# Varying a minibinder against TsaE

TsaE is a bacterial protein that helps make threonylcarbamoyladenosine, a modified nucleoside in tRNA. The site considered here spans a set of beta strands and the helices and loops beside them.

Target sequence: MYPDARAVASYRVDLEGLDALANTLIGIGGGVRVWLIFGEMGSGKTTLIKALCAALGVTDTVSSPSFSIVNEYPLGDEKVYHFDFYRIRSEQEAYDIGTEEYFYSGSYCFVEWPEKIPSLIPARHVAVSITAGDDDERTIAIAIHDGEAETRF

The starting design, a helical minibinder of 69 residues: SLFILENAKEMLKVFASKKDFKKFLEIFFNFETKILFARSKREGTDKFSEETYKEYKKELDKFIKENLQ

Modelled complex:
């Protein structure tokens, strides 16, 4: 029996509802630090990441990295990292900036376009998808990959 | 085995529509198989082969046909 089976949930919200939902999602995440955010361009991935960062207590303005692959934001004595791999030309580019060091640092990492870097994805992560529906509706689904049986390279 | 396939029935229960779940399922199947290929290559093993992929793809297609049509 797997007590983390409730670590799969789905919600329907509008984009304005993402702030309230983010608090719930952080709780569901159970302290898992690497968060993979899936969705098409314009689906609201960066808006969701802003809400997740705010739920953690980040007070800085969070925006998608435009010219860098990663932005960092203070959270007390720690950092929160926001990755956007949309523009990378190859997975080697993500490897070269030390992505694995960030993912294993113990800091929260929120990752847009994680499908660009499959070889760097740690076994333990949260997967969140945001899918546009009719009008302003979004379907947000979350699944926790706790990495319990598969922890090493 | 593949997380999305092992959990597909339970996940279906939490989605409001079969259309939404089918999109989620296909996205995550493609992603998880990419991870497994990448891991197998990095470790220098053949634990996840094209033959294994085809077996999982058959399982995915069967699930879709039986549950999401």

All structures and binding effects here are computed by a predictive model, not measured. Each round makes one or more replacements in the best binder so far, the incumbent, and is compared with it.

## Round 1: Phe28Asp

Phe28, in the binder's second helix, rests on target Phe38, Ala127 and Ser129. What does Phe28Asp do?

Prediction: The replacement is expected to hurt, so Phe28 stays. The variant has no reliable pose. Burying a charge against this largely nonpolar patch is probably costly.

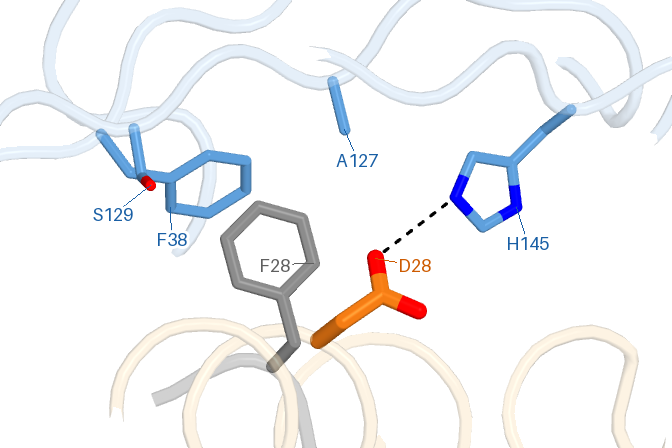
Phe28Asp, with the old side chain gray, the new one orange, and target Phe38, Ala127, Ser129 and His145 blue. Here and below, any dashes link polar atoms that lie close in one sampled model; a bond that most other predictions lack is treated as absent in the text.

## Round 2: Arg42Phe

Binder Arg42 forms a salt bridge with target Glu100 and a hydrogen bond to the backbone of target Ser119. How does Arg42Phe fare?

Prediction: Predicted affinity falls sharply, and the incumbent stands. The binder's placement becomes uncertain, plausibly because phenylalanine can make neither polar interaction.

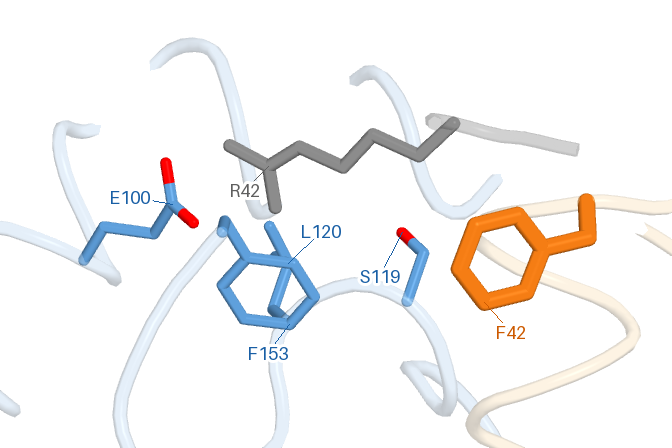
Arg42Phe, laid onto the incumbent's pose, with target Glu100, Ser119, Leu120 and Phe153.

## Round 3: Glu32Gln

Binder Glu32 only grazes target His145. Does removing its charge with Glu32Gln matter?

Prediction: The change is predicted to be neutral and is not kept. The pose shifts, but glutamine sits just as lightly against the histidine, suggesting that the charge contributes little here.

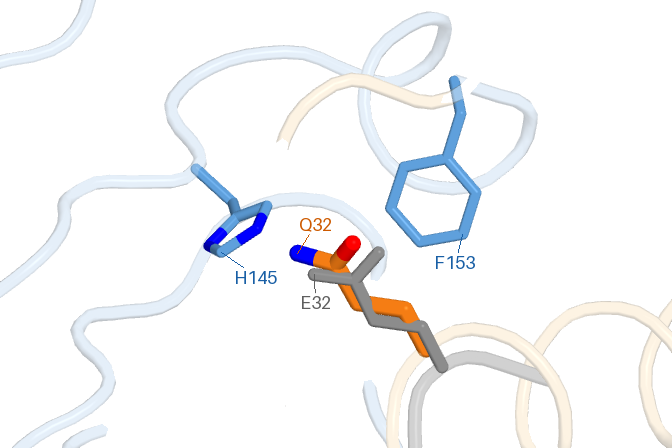
Glu32Gln beside target His145 and Phe153.

## Round 4: Ile35Val

Binder Ile35 lies against target Pro118 and Ile121. What happens when Ile35Val trims it by one carbon?

Prediction: Predicted affinity rises sharply, making this the incumbent. Valine touches the same residues, so the contacts do not explain the gain. A smaller side chain may let the helix settle more comfortably.

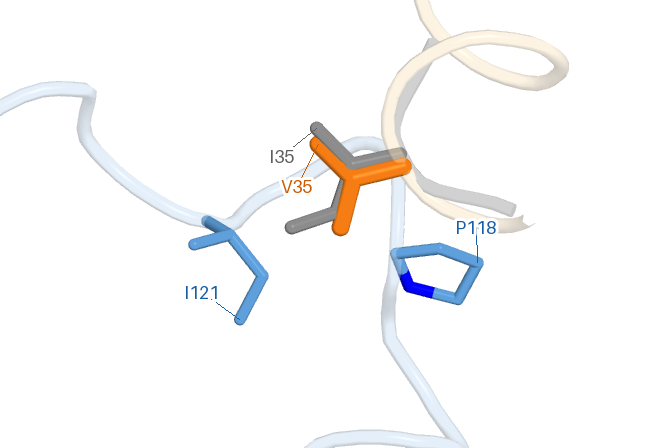
Ile35Val with target Pro118 and Ile121.

## Round 5: Val14Glu and Phe31Asn

Binder Val14 touches target Tyr2 and Ala9, while binder Phe31 nestles among target Leu36, Phe38, Pro114, Glu115 and Ile121. What follows from Val14Glu with Phe31Asn?

Prediction: The pair is predicted to be strongly deleterious and is dropped. No dependable pose emerges. Both replacements put polar groups into nonpolar contacts, and either could be responsible.

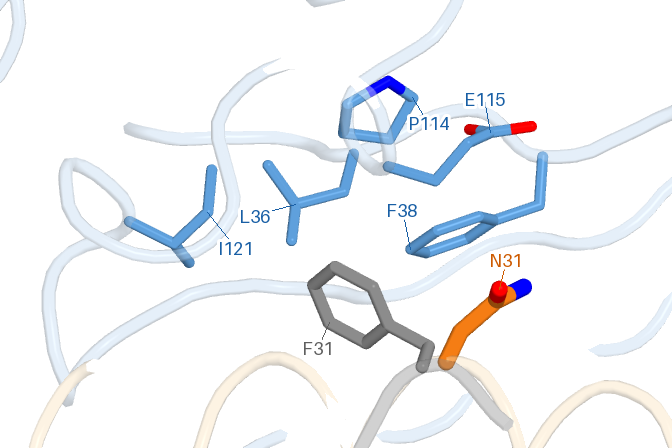
Phe31Asn among target Leu36, Phe38, Pro114, Glu115 and Ile121.

## Round 6: Ser1Asp and Arg39Leu

Binder Ser1 brushes target Arg152. Binder Arg39 hydrogen-bonds to the backbone of target Ile121 and pairs with target Glu150. How do Ser1Asp and Arg39Leu compare?

Prediction: They are expected to hurt considerably, and neither is kept. The complex cannot be modelled with confidence. Losing arginine's polar contacts is a plausible cause, though it is not tested alone.

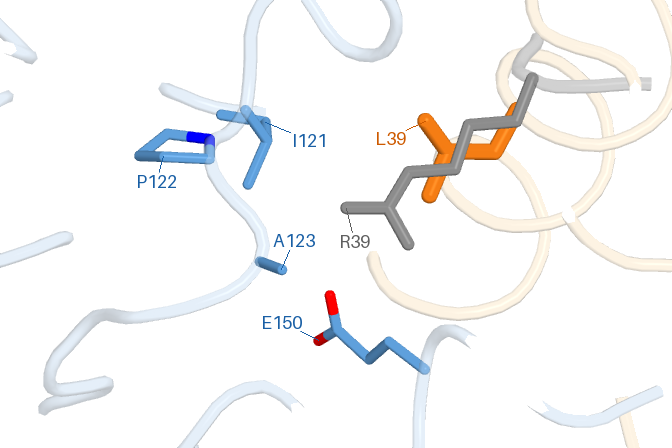
Arg39Leu, overlaid on the incumbent's pose, with target Ile121, Pro122, Ala123 and Glu150.

## Round 7: Ser17Asp and Phe31His

Ser17, in a binder loop, hydrogen-bonds to target Arg12, and binder Phe31 occupies the patch around target Phe38. What comes of Ser17Asp plus Phe31His?

Prediction: This combination is expected to help, and both carry forward. Asp17 forms a salt bridge with target Arg12, while His31 touches target Phe38 and hydrogen-bonds to target His125. Binder Phe3 and Phe24 gain contacts, though binder Phe28 leaves target Phe38. Either new polar interaction could account for the benefit.

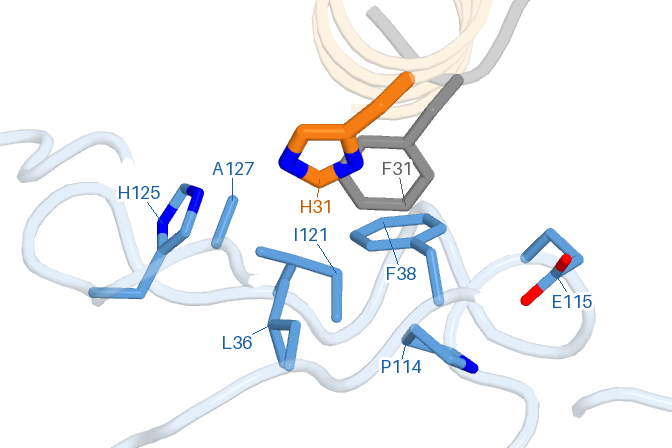
Phe31His with nearby target residues, including Phe38, Ile121 and His125.

## Round 8: Lys23Gln and Arg42Tyr

Binder Lys23 leans on target Thr131, and binder Arg42 still holds target Glu100 and Ser119. What do Lys23Gln and Arg42Tyr do?

Prediction: Predicted affinity falls steeply, so the incumbent remains. In a shifted pose, Gln23 scarcely reaches target Thr131, Tyr42 finds no lasting partner, and binder Phe24 loses packing. Together with round 2, this points to the arginine's importance, although Gln23 may contribute.

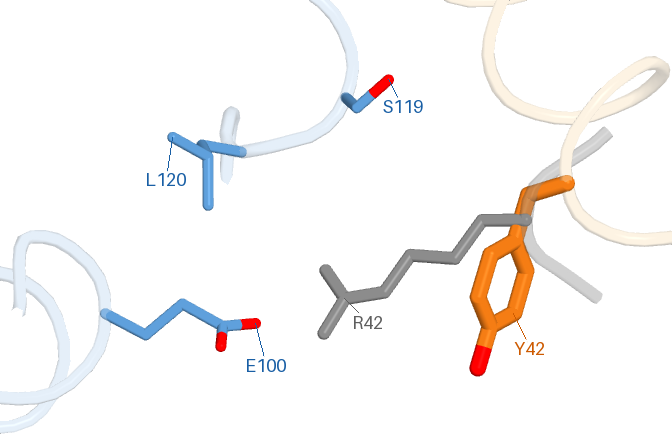
Arg42Tyr near target Glu100, Ser119 and Leu120.

## Round 9: Phe28Met and Thr52Asp

Binder Phe28 now covers target Ala127, Ser129, Ala141 and Ala143. Thr52, in the binder's third helix, has no stable target contact. What is the effect of Phe28Met with Thr52Asp?

Prediction: The pair is predicted to be beneficial and is adopted. Met28 touches only target Ala127, and Asp52 remains unengaged. The pose shifts: binder Val14, Phe24 and His31 gain contacts as binder Phe3 and Lys23 lose some. Flexible, nonpolar methionine may allow a better overall fit.

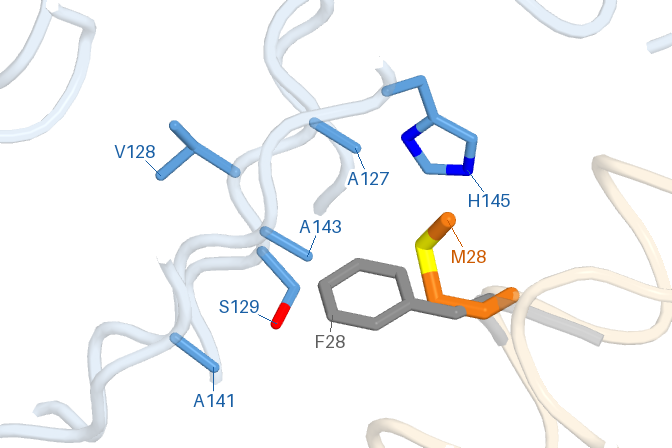
Phe28Met with target residues including Ala127, Ser129, Ala141 and Ala143.

## Round 10: Leu36Gly

The binder's Leu36 skims target Arg152 and Phe153. What if Leu36Gly removes its side chain?

Prediction: Predicted affinity rises, and Gly36 joins the incumbent. Glycine hardly meets target Phe153, but binder Leu2 now rests on that ring, and binder Arg39 gains a salt bridge with target Glu150. Although glycine usually destabilizes helices, here it may make room for the target's tail.

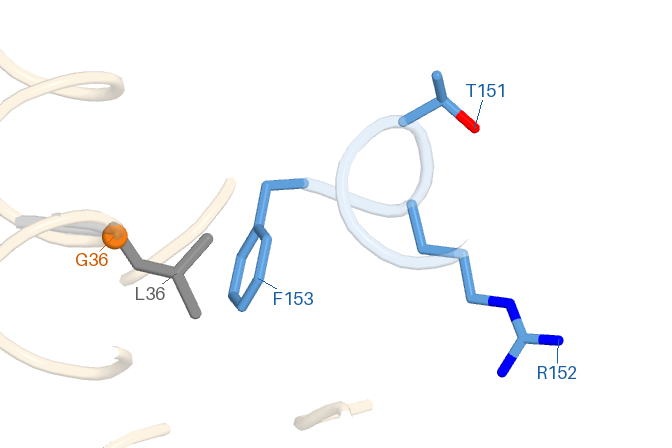
Leu36Gly beside target Thr151, Arg152 and Phe153.

## Round 11: Asp52Thr

Binder Asp52 has no consistent partner on the target. Does reverting it with Asp52Thr change anything?

Prediction: The reversal is predicted to be neutral, and Asp52 stays. Threonine is equally unengaged, although the salt bridge between binder Glu6 and target Arg152 disappears. This suggests that Met28 supplies the gain in round 9.

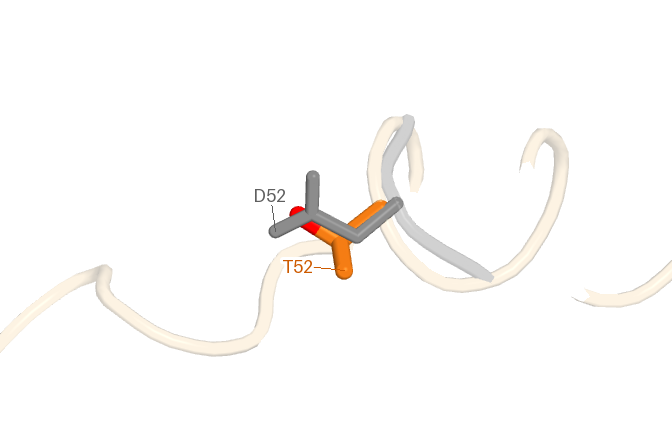
Asp52Thr, with no target residue close enough to draw.

## Round 12: Asp17Val and Phe24Ser

Binder Asp17 pairs with target Arg12, and binder Phe24 lies over target Ala141 and Ala143. Where do Asp17Val and Phe24Ser lead?

Prediction: They are expected to hurt badly and are discarded. No trustworthy pose results. Losing the charge pair, the large nonpolar ring or both could explain it.

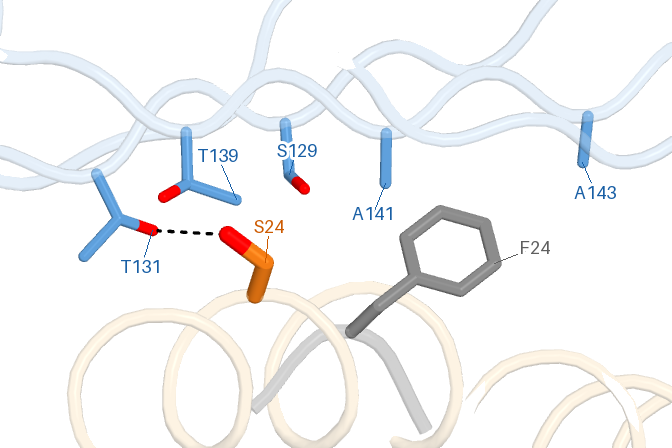
Phe24Ser with target Ser129, Thr131, Thr139, Ala141 and Ala143.

## Round 13: Ile27His and Ala38Met

Binder Ile27 meets target Phe38, while binder Ala38 sits against target Pro118 and Ser119. How do Ile27His and Ala38Met fare?

Prediction: Predicted affinity falls a long way, leaving the incumbent in place. The binding geometry is uncertain. Histidine may be too polar for its spot, or methionine too bulky.

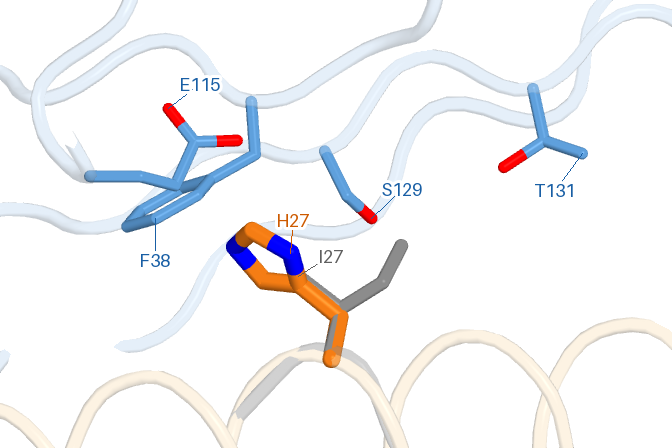
Ile27His, placed on the incumbent's pose, with target Phe38, Glu115, Ser129 and Thr131.

## Round 14: Glu6Asp and Glu10Met

In the binder's first helix, Glu6 forms a salt bridge with target Arg152, and Glu10 grazes target Ala5. What about Glu6Asp with Glu10Met?

Prediction: The variant is predicted to be strongly deleterious and is set aside. Neither new residue keeps a target contact, and binder Leu2, Lys47 and Phe48 all lose target Phe153. Since the same salt bridge vanishes harmlessly in round 11, the wider loss of packing may matter more.

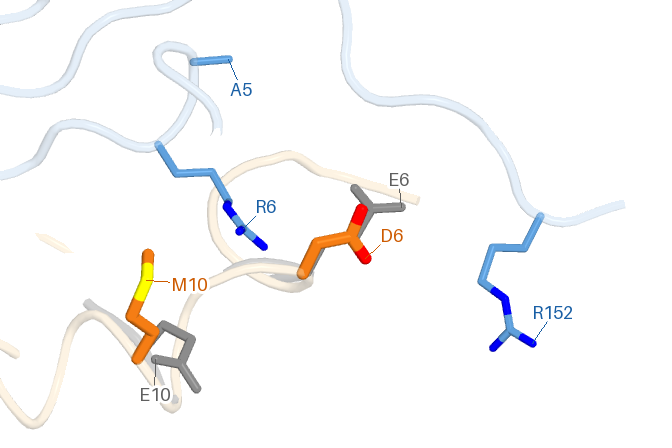
Glu6Asp and Glu10Met with target Ala5, Arg6 and Arg152.

## Round 15: Ser1Glu and Met11Leu

Binder Ser1 lightly touches target Arg152, and binder Met11 rests on target Val8. What do Ser1Glu and Met11Leu bring?

Prediction: Together they are expected to hurt, so neither is retained. Glu1 has no stable partner, Leu11 still meets target Val8, and binder Val14 gains target Ala9. However, binder Glu6 and Glu32 lose their polar links to target Arg152 and His145, respectively, which may contribute to the decline.

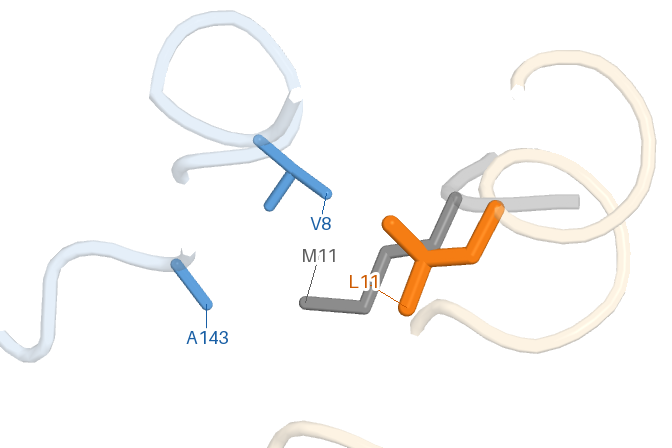
Met11Leu beside target Val8 and Ala143.

## Round 16: Ile4Val, Phe21Leu and Glu32Asp

Binder Ile4 and Phe21 make no lasting target contact, while binder Glu32 hydrogen-bonds to target His145. What happens with Ile4Val, Phe21Leu and Glu32Asp?

Prediction: Predicted affinity rises, and all three are kept. Val4 and Leu21 remain unengaged, while Asp32 preserves the hydrogen bond and touches target Phe153. Binder Ser1 gains a backbone hydrogen bond with that residue, and binder Phe3 adds target Ala143 and Ile144, though binder Val35 and Arg39 lose contacts. A closer fit around the target's tail may be the reason, but no single replacement can be credited.

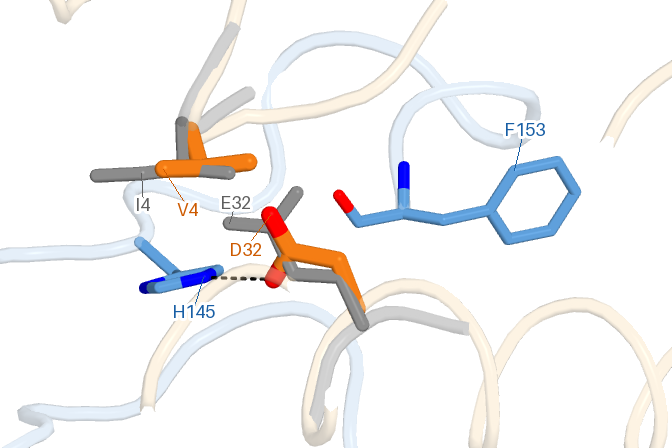
Glu32Asp and Ile4Val with target His145 and Phe153.

## The final design

The round 16 variant is the best overall, with predicted affinity far above the start. It carries Ile4Val, Ser17Asp, Phe21Leu, Phe28Met, Phe31His, Glu32Asp, Ile35Val, Leu36Gly and Thr52Asp.

Final sequence: SLFVLENAKEMLKVFADKKDLKKFLEIMFNHDTKVGFARSKREGTDKFSEEDYKEYKKELDKFIKENLQ

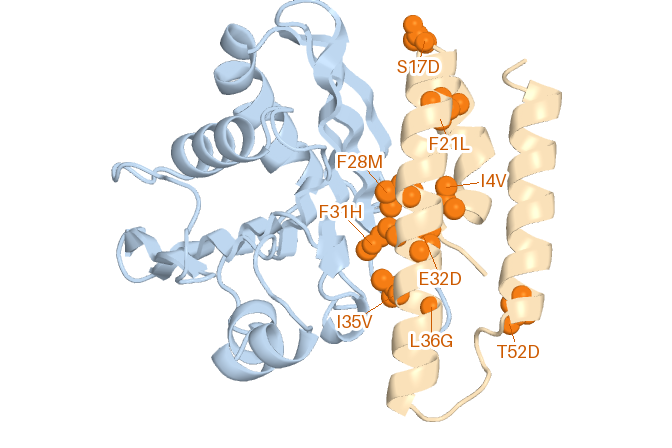
The final complex, with the target pale blue, the binder pale orange, and side chains that differ from the start as orange spheres.

## What TsaE wants from a binder

The predictions favor a largely nonpolar face on the binder's second helix, with Phe24, Ile27 and Met28 against the target's strands and Val35 and Ala38 beside them. More bulk is not always better: valine at binder position 35 and glycine at 36 are each expected to help in single replacements.

Around that face, they favor matched polar partners, most clearly binder Arg42 for target Glu100 and Ser119. Binder Asp17 for target Arg12, His31 for target His125 and Asp32 for target His145 are also favored, though only as parts of combined changes. Packing around target Phe153 appears worth preserving.

The predictions argue against aspartate at binder position 28 and an aromatic ring in place of Arg42. Less certainly, because the evidence comes from paired replacements, they discourage polar residues at binder positions 14, 24 and 27, asparagine at 31, extra bulk at 38, and the loss of Glu6 or Arg39.